# Substitutions in a minibinder against a bacterial isochorismatase-like protein

The target was a bacterial isochorismatase-like domain-containing protein.

Target sequence: MDLPVGQTALVLVDLWQHHFIDSWIERAGQVLRDHVLPGIEAARSASLTIIHGPCPEVAEQYEQLKHHEPDPSRGNPPAWPPPEFRNRTGAYHAYRGPREQEPGIRDIREERRMSDLVEVRDDDIVIATGEQLHKYLESQKILHLIYAGFATNWCIINRDYGIRAMRNRGYNTILLRDATTGVEFPDTLDNLFATELSIREVEQKFGFSASNADFFRYCEESKP

Starting binder sequence: RTLRLRGYGFGGDPDDPDARREFLRDWHDFLRRVRDAFPDPDSRFYQYARDQFRDFYNDHYNR

This is the structural model for those sequences.
């Protein structure tokens, strides 16, 4: 597929320093070093637009976020469902699943930050919402979104700036299938089959995948 | 400026027999690898992956 550099961006999702699932964060760290960071370097060498979607709370730590119009839905939670229900607190504690009962999950959410290995340059783009991403892409006439980051079966697909939402807006969404990893079941951890199943869901429902090898070739051929 | 892509169902013609055959081959190869890793016929993950394949196939080719 022909992807003009001026119509194409690399979108980086949830490149976190910490996570409560130890086996996943170790694997995500390996994928970050071996596949995501080389992908960023290749994209920079080709002058691709670099967009960081690190989650709303982390995005607020970056001056680059101030370049966008505030999203009025950000920081104004709906009145329904009630905040106590959305947080599964008080009387609603009984609605917590096993993952929400993990002791460290609240502490990690409060300490959430981007990996120290990820450079956010002054001319990189930082967004907190799908509307901010959409308005930026419109302003630059970008049509093709190449995704890398975590988790394959969670935020990559399900963020409001993720593959599903942006495909539904009509963008061409592409997953770097080597520059991502999913949350596995205990019995699939050795083979990463939940990760592979999620890549297949993208390929069947939302768009395409590409290898890092083919992306590096694309970037090399696209150098000024 | 060409990127080599992999993807089947989002823009494929559901009546194209070549697209259907490629989908079936690709998913059968995946399910075979899962069964080889989990030879127990009652493996929950194998059943889940098979049910995902059936649901994707029916939604696209038998709608």

All structures and outcomes described here are computational predictions, and none was checked by experiment.

## Trial 1: G9P

With G9P, the modelled interface improved over the starting design. Gly9, in the binder's long N-terminal loop, had only grazed the target's Glu203 and Gln204, whereas Pro9 packed against Phe208 on a target strand. Proline offers a nonpolar ring and restricts the backbone, so the gain may have come from added packing, a stiffer loop or both. This design became the current lead.

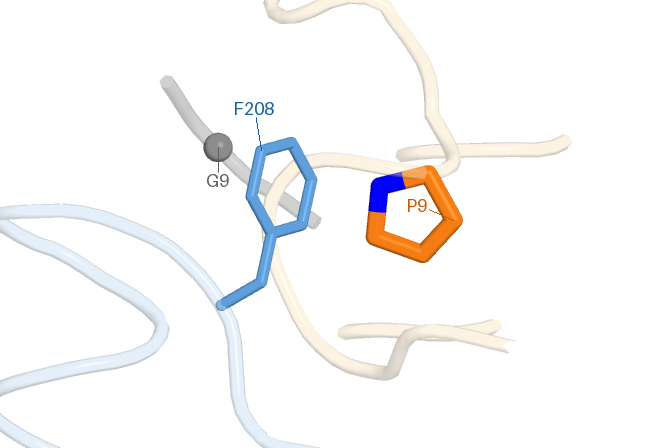
G9P near target Phe208, with the old binder laid onto the new pose; in the close-ups, the old side chain is gray, the new one orange and target residues blue. These views use one predicted model apiece and draw its polar contacts as dashes; the discussion ignores those that don't recur across predictions.

## Trial 2: L5D and Y8S

The modelled interface deteriorated when L5D and Y8S were combined, and the pair was discarded. In the binder's loop, Leu5 had rested against the target's Met1, Ile174 and Phe208, while Tyr8 lay at the edge of Glu203, Gln204 and Gly207. The variant could not be placed reliably on the target, so its contacts were unknown. Putting a charged aspartate into Leu5's hydrophobic surroundings was a plausible cause, although neither substitution was tested alone.

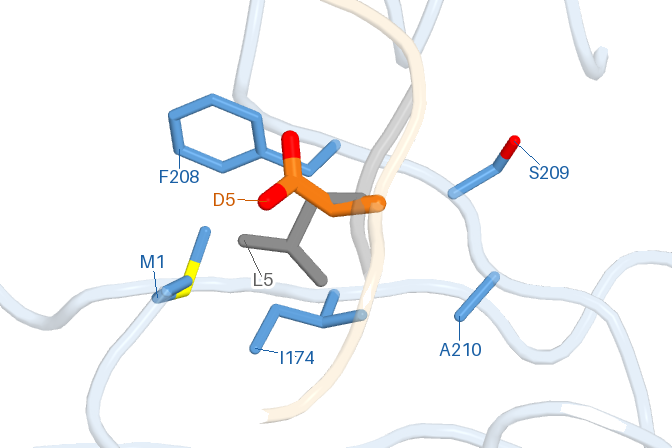
L5D with target Met1, Ile174, Phe208, Ser209 and Ala210.

## Trial 3: T2R and G11D

T2R and G11D together improved the modelled interface, and both entered the current lead. Binder Arg2 packed on the target's Met1, as threonine had. Further along the loop, Gly11 had made no stable contact, but Asp11 formed a salt bridge with Arg167 on a target helix. Binder Gln52 also gained packing against target Glu201. The new charge pair was the most evident explanation, though its effect could not be separated from the change at position 2.

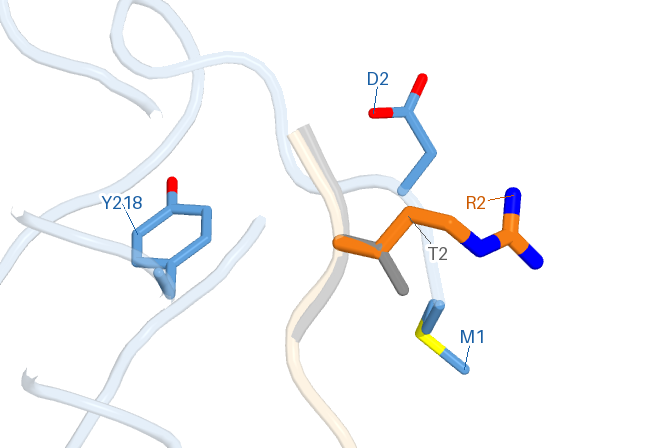
T2R with target Met1, Asp2 and Tyr218.

## Trial 4: R1L and F45Y

Under R1L and F45Y, the modelled interface deteriorated, so neither was kept. At the binder's N-terminus, Leu1 preserved arginine's backbone hydrogen bonds to target Asp2 and Leu3 and its packing on Tyr218 and Ser222, and it added contact with Glu221.

In the binder's second helix, Phe45 had packed on target Thr188, Phe193, Ala194 and Leu197. Tyr45 hydrogen-bonded to Asp187 and packed on Asp187 and Thr188, giving up the nonpolar residues. Binder Asp26, Arg33 and Phe38 also lost some packing. The hydroxyl may have drawn the ring away from its hydrophobic site, but a cost from R1L could not be excluded.

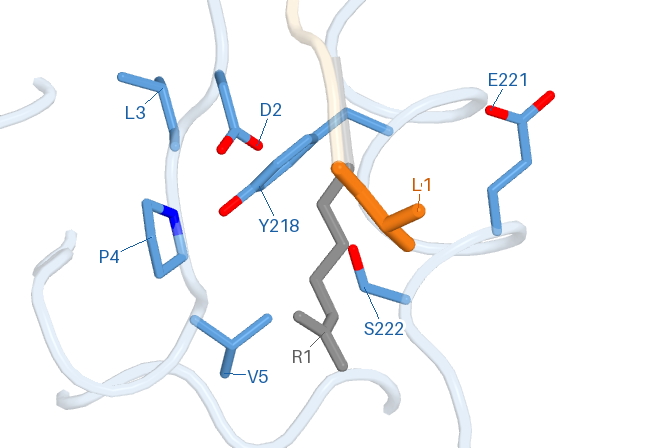
R1L with target Asp2, Leu3, Tyr218, Glu221 and Ser222.

## Trial 5: R1M and Q52M

Combining R1M with Q52M caused the modelled interface to deteriorate, and the current lead stood. Binder Met1 retained arginine's contacts and also reached target Glu221. Gln52, in the second helix, had hydrogen-bonded to target Gln204 and to the backbone of Leu197. Met52 still packed on Leu197 and Glu201 but lacked the amide needed for those bonds.

Binder Trp27 and Phe30 gained packing on the target, while Asp11 lost its salt bridge to target Arg167 and Asp26 its packing on Arg200. The added nonpolar contact apparently did not repay the polar losses.

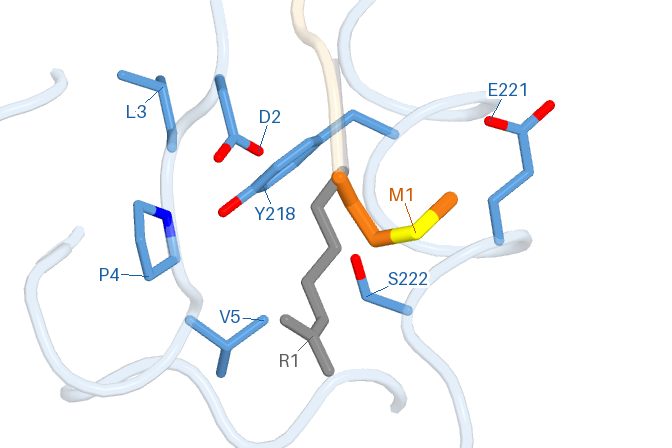
R1M with target Asp2, Leu3, Tyr218, Glu221 and Ser222.

## Trial 6: R1M and R2T

R1M was next paired with R2T, which restored the original threonine. The modelled interface deteriorated, and both arginines stayed. Local contacts did not explain this: the binder's first residue kept its backbone hydrogen bonds and packing, and the second still touched target Met1. Farther away, binder Phe23 lost packing on target Gln204, and Asp26 on Arg200. Removing positive charge near the target's acidic Asp2 and Glu221 may have mattered, which would fit the setbacks in trials 4 and 5 as well.

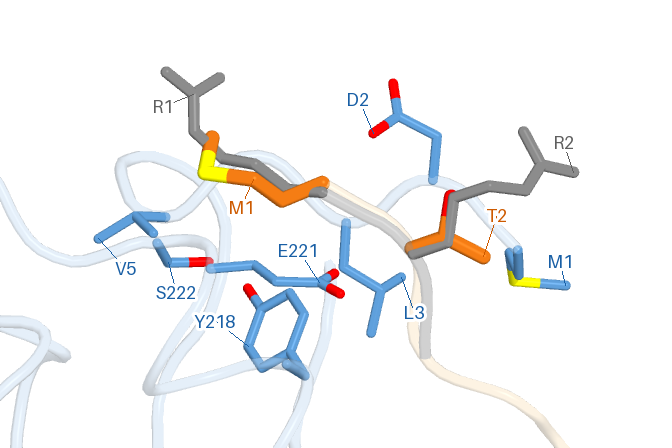
R1M and R2T with target Met1, Asp2, Leu3, Tyr218 and Glu221.

## Trial 7: Y48F and F53I

The substitutions Y48F and F53I, both in the binder's second helix, led the modelled interface to deteriorate and were dropped. Phe48 packed on target Leu197 just as tyrosine had. Phe53 had lain against target Leu197 and Arg200, but Ile53 made no lasting contact. Binder Phe45 also lost Leu197, despite gains for Phe30 on target Arg200 and Phe56 on Lys205. The shorter, branched isoleucine probably could not reach as far as the aromatic ring, although it was not tested separately.

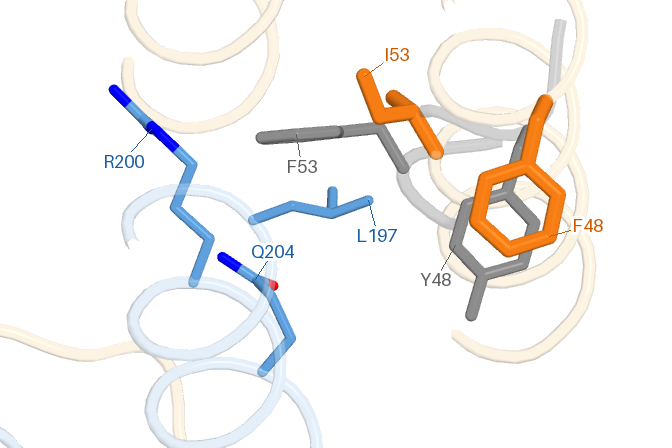
F53I and Y48F with target Leu197, Arg200 and Gln204.

## Trial 8: Y8S, F10I and F23Y

The modelled interface improved with Y8S, F10I and F23Y, and all three were carried forward. In the binder's loop, Ser8 kept tyrosine's backbone hydrogen bond to target Glu203, added one to Gly207 and packed on Phe208. Ile10 packed on target Gln204 and Lys205, which Phe10 had only brushed, and binder Pro9 gained contact with Glu203. In the first helix, Tyr23 retained phenylalanine's packing on target Gln204 and added a hydrogen bond to it.

Smaller side chains may have let the loop settle closer, but no single substitution could be credited. The acceptance of Ser8 here pointed toward L5D as the likelier problem in trial 2.

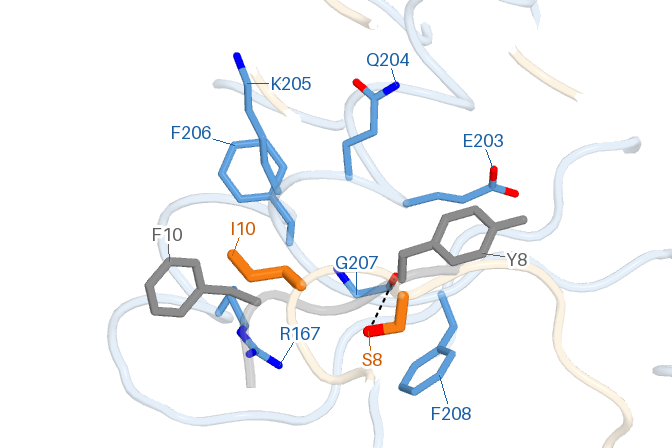
F10I and Y8S with target Glu203, Gln204, Lys205, Gly207 and Phe208.

## Trial 9: S8N and D11E

With S8N and D11E, the modelled interface deteriorated sharply, leaving the current lead unchanged. Binder Asn8 only skimmed target Glu203, Gly207 and Phe208, without serine's backbone hydrogen bonds. Glu11 preserved the salt bridge to target Arg167. Binder Pro9 lost contact with target Glu203, and Gln52 and Phe53 lost interactions with Leu197, although Trp27 and Phe30 gained packing. Both new side chains were longer than those they replaced, and either could have disturbed the loop's close fit.

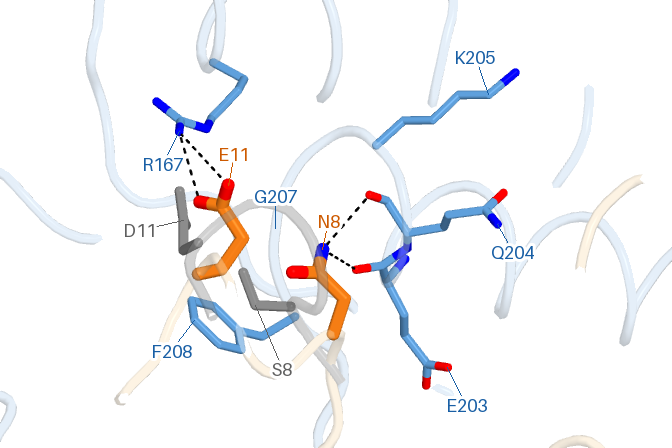
S8N and D11E with target Arg167, Glu203, Gly207 and Phe208.

## Trial 10: V34I

V34I produced a large deterioration in the modelled interface and was rejected. In the binder's first helix, isoleucine packed on target Phe193 as valine had. Elsewhere, binder Asp26 lost its salt bridge to target Arg200, while Ser8 and Asp11 made small gains. The contacts did not fully account for so large an effect; the extra carbon may have crowded a tight site and shifted the helix.

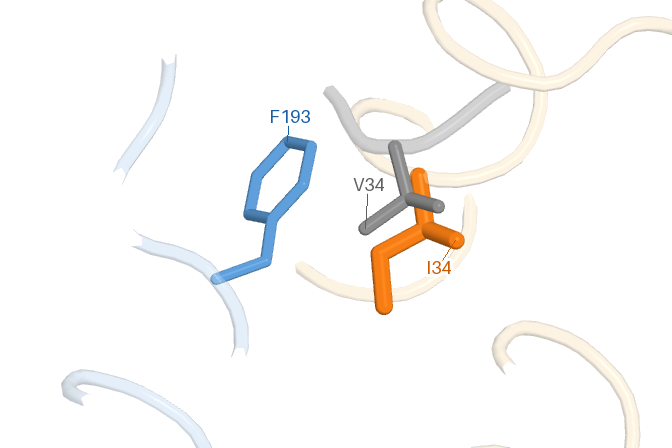
V34I with target Phe193.

## Trial 11: P9E

The modelled interface deteriorated markedly with P9E, so proline was retained. Binder Pro9 had packed on target Glu203, whereas Glu9 formed a salt bridge with Arg167 and packed on Phe208. Binder Ser8 lost its packing on target Phe208, Ile10 on Gln204 and Phe53 on Leu197. Since proline outperformed both glycine and glutamate, its backbone constraint probably mattered more here than an additional charge pair.

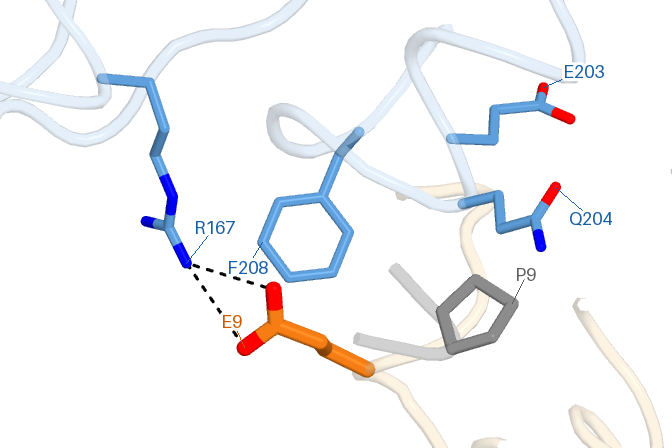
P9E with target Arg167, Glu203, Gln204 and Phe208.

## Trial 12: R6E

After the charge reversal R6E, the modelled interface deteriorated, and arginine remained. In the binder's loop, Arg6 had formed a salt bridge with target Glu203 while lying near the like-charged Arg177 and Arg200. Glu6 removed those like-charge pairings and kept both the packing on Arg177 and the backbone hydrogen bond to Ser209, but it lost Glu203 and made no replacement salt bridge. Binder Pro9 and Phe53 also lost packing. The attraction to Glu203 seemed to outweigh any repulsion from the nearby arginines.

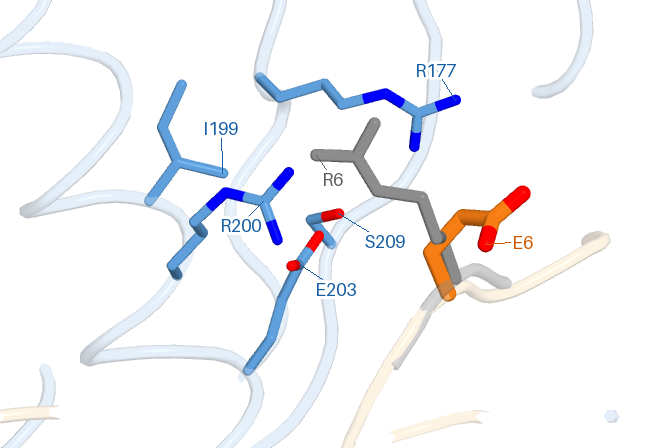
R6E with target Arg177, Arg200, Glu203 and Ser209.

## Trial 13: D11Q, R33Y and F45L

D11Q, R33Y and F45L were introduced together; the modelled interface deteriorated severely, and none was adopted. No dependable binding arrangement was predicted. In the current lead, binder Asp11 paired with target Arg167, and Arg33, in the first helix, paired with Glu196 and packed on Phe193. Binder Phe45 covered target Phe185, Thr188, Phe193, Ala194 and Leu197. The substitutions removed the charges behind those salt bridges and shrank a central hydrophobic side chain, and any of these changes could have contributed.

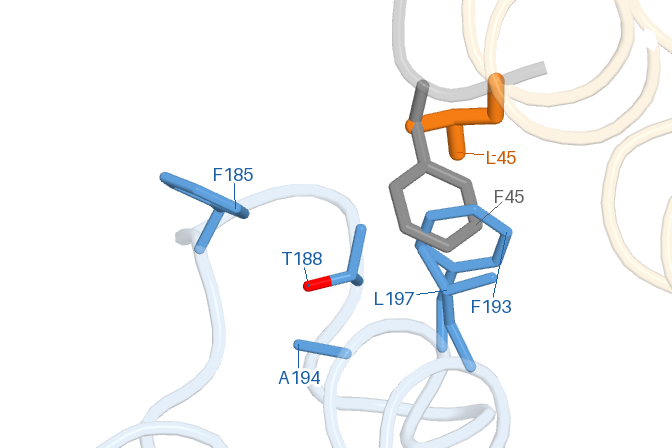
F45L with target Phe185, Thr188, Phe193, Ala194 and Leu197.

## Trial 14: F45M

On its own, F45M made the modelled interface deteriorate greatly, and it was set aside. Of the broad target patch beneath binder Phe45, methionine touched only Leu197. The salt bridges from binder Asp11 to target Arg167 and from Asp26 to Arg200 also disappeared, as did Ala49's packing on Leu197. The site appeared to need a flat, wholly nonpolar ring, consistent with the poorer variants containing tyrosine or leucine.

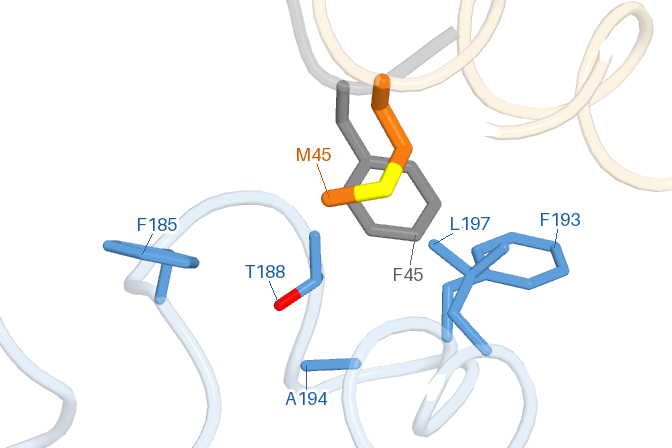
F45M with target Phe185, Thr188, Phe193, Ala194 and Leu197.

## Trial 15: R33H

A steep deterioration of the modelled interface followed R33H, which was not retained. Binder Arg33 had packed on target Phe193 and formed a salt bridge with Glu196, but His33 held no steady contact. Despite some new packing elsewhere, binder Phe30 lost target Phe193, Leu3 lost Ile174 and Asp26 lost its salt bridge to Arg200. Histidine, being shorter and mostly uncharged at neutral pH, probably supplied neither the reach nor the charge required.

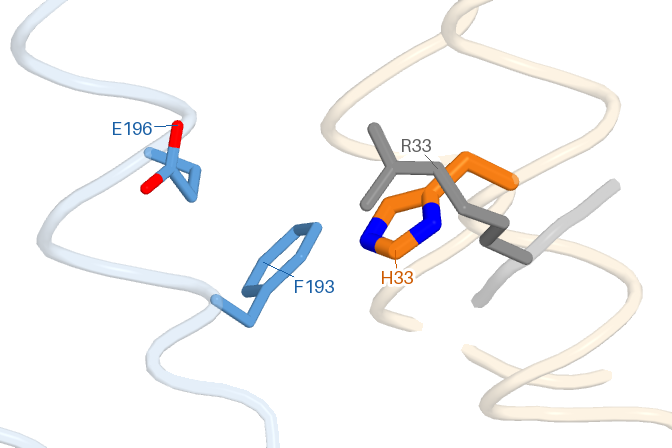
R33H with target Phe193 and Glu196.

## Trial 16: R33S and Q52N

R33S with Q52N caused the modelled interface to deteriorate substantially, and the current lead was kept. The binder's position on the target became too uncertain to assign contacts. Serine could not reproduce Arg33's salt bridge to target Glu196. Asparagine kept Gln52's amide on a shorter chain, which might not have reached target Gln204 and the Leu197 backbone. The result agreed with the other replacements at both positions without separating their effects.

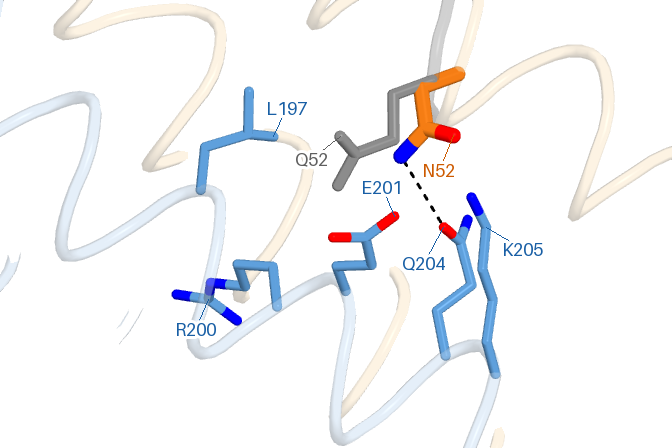
Q52N with target Leu197, Arg200, Glu201, Gln204 and Lys205.

## Trial 17: S43H and Y48E

With S43H and Y48E, the modelled interface improved, and both joined the current lead. Ser43, in the loop before the binder's second helix, had made no persistent contact, while His43 hydrogen-bonded to target Asp187. Binder Tyr48 had packed on target Leu197, but Glu48 only lightly touched Arg99, Phe185 and Leu197. Binder Tyr23 lost its packing on target Gln204 but kept a hydrogen bond to it. The new bond to Asp187 may have driven the gain, and glutamate's charge may have suited nearby Arg99; neither effect was isolated.

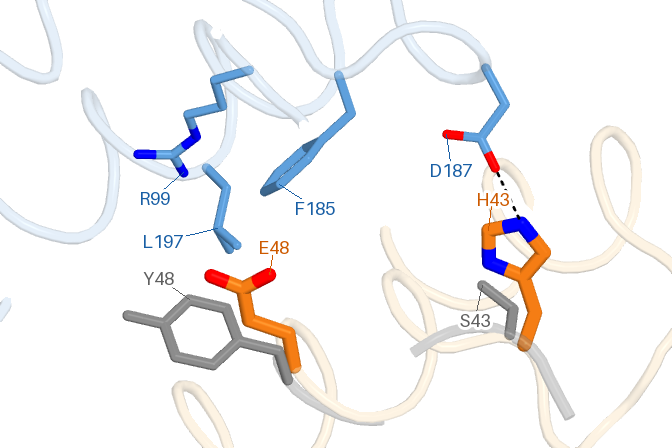
Y48E and S43H with target Arg99, Phe185, Asp187 and Leu197.

## Final design and target preferences

The best design overall came from trial 17 and carried T2R, Y8S, G9P, F10I, G11D, F23Y, S43H and Y48E. Its modelled interface was greatly improved over the start and was predicted with confidence.

Final binder sequence: RRLRLRGSPIDGDPDDPDARREYLRDWHDFLRRVRDAFPDPDHRFYQEARDQFRDFYNDHYNR

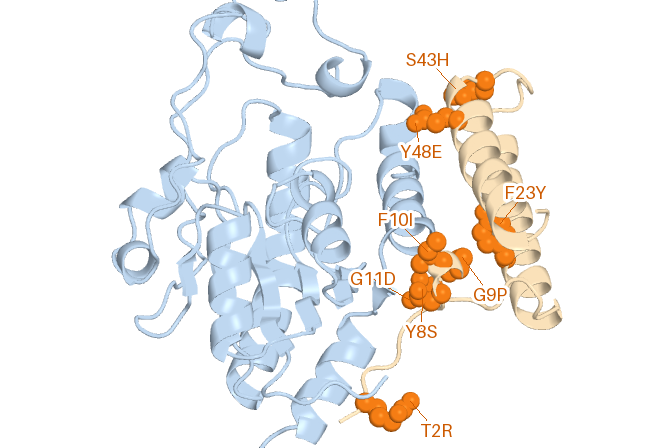
The final complex, with the target in pale blue, the binder in pale orange and side chains that differ from the start as orange spheres.

The predictions favored a binder whose N-terminal loop followed the target closely. Binder Leu3 and Leu5 covered the hydrophobic surface around target Met1, Ile174 and Phe208, while positions 1, 3 and 6 supplied backbone hydrogen bonds. A small serine at position 8 and proline at 9 suited the stretch beside target Glu203 and Phe208. Arginine was preferred at the N-terminus, though only in combined substitutions.

On the target's helical face, the predictions favored nonpolar cover for Phe193 and Leu197, with phenylalanine at binder position 45 and valine at 34, supported by Phe30, Phe38 and Phe53. Around this core, they favored matched charges: binder Arg6 with target Glu203, Arg33 with Glu196, Asp11 with Arg167 and Asp26 with Arg200. Binder Tyr23 and Gln52 provided hydrogen bonds to target Gln204, and His43 provided one to Asp187.

The changes to avoid, on the strongest predicted evidence, were replacing binder Phe45, Arg33 or Pro9, enlarging Val34 and reversing the charge of Arg6. Combined substitutions also argued against a charge at position 5, loss of the ring at 53 and replacement of Gln52.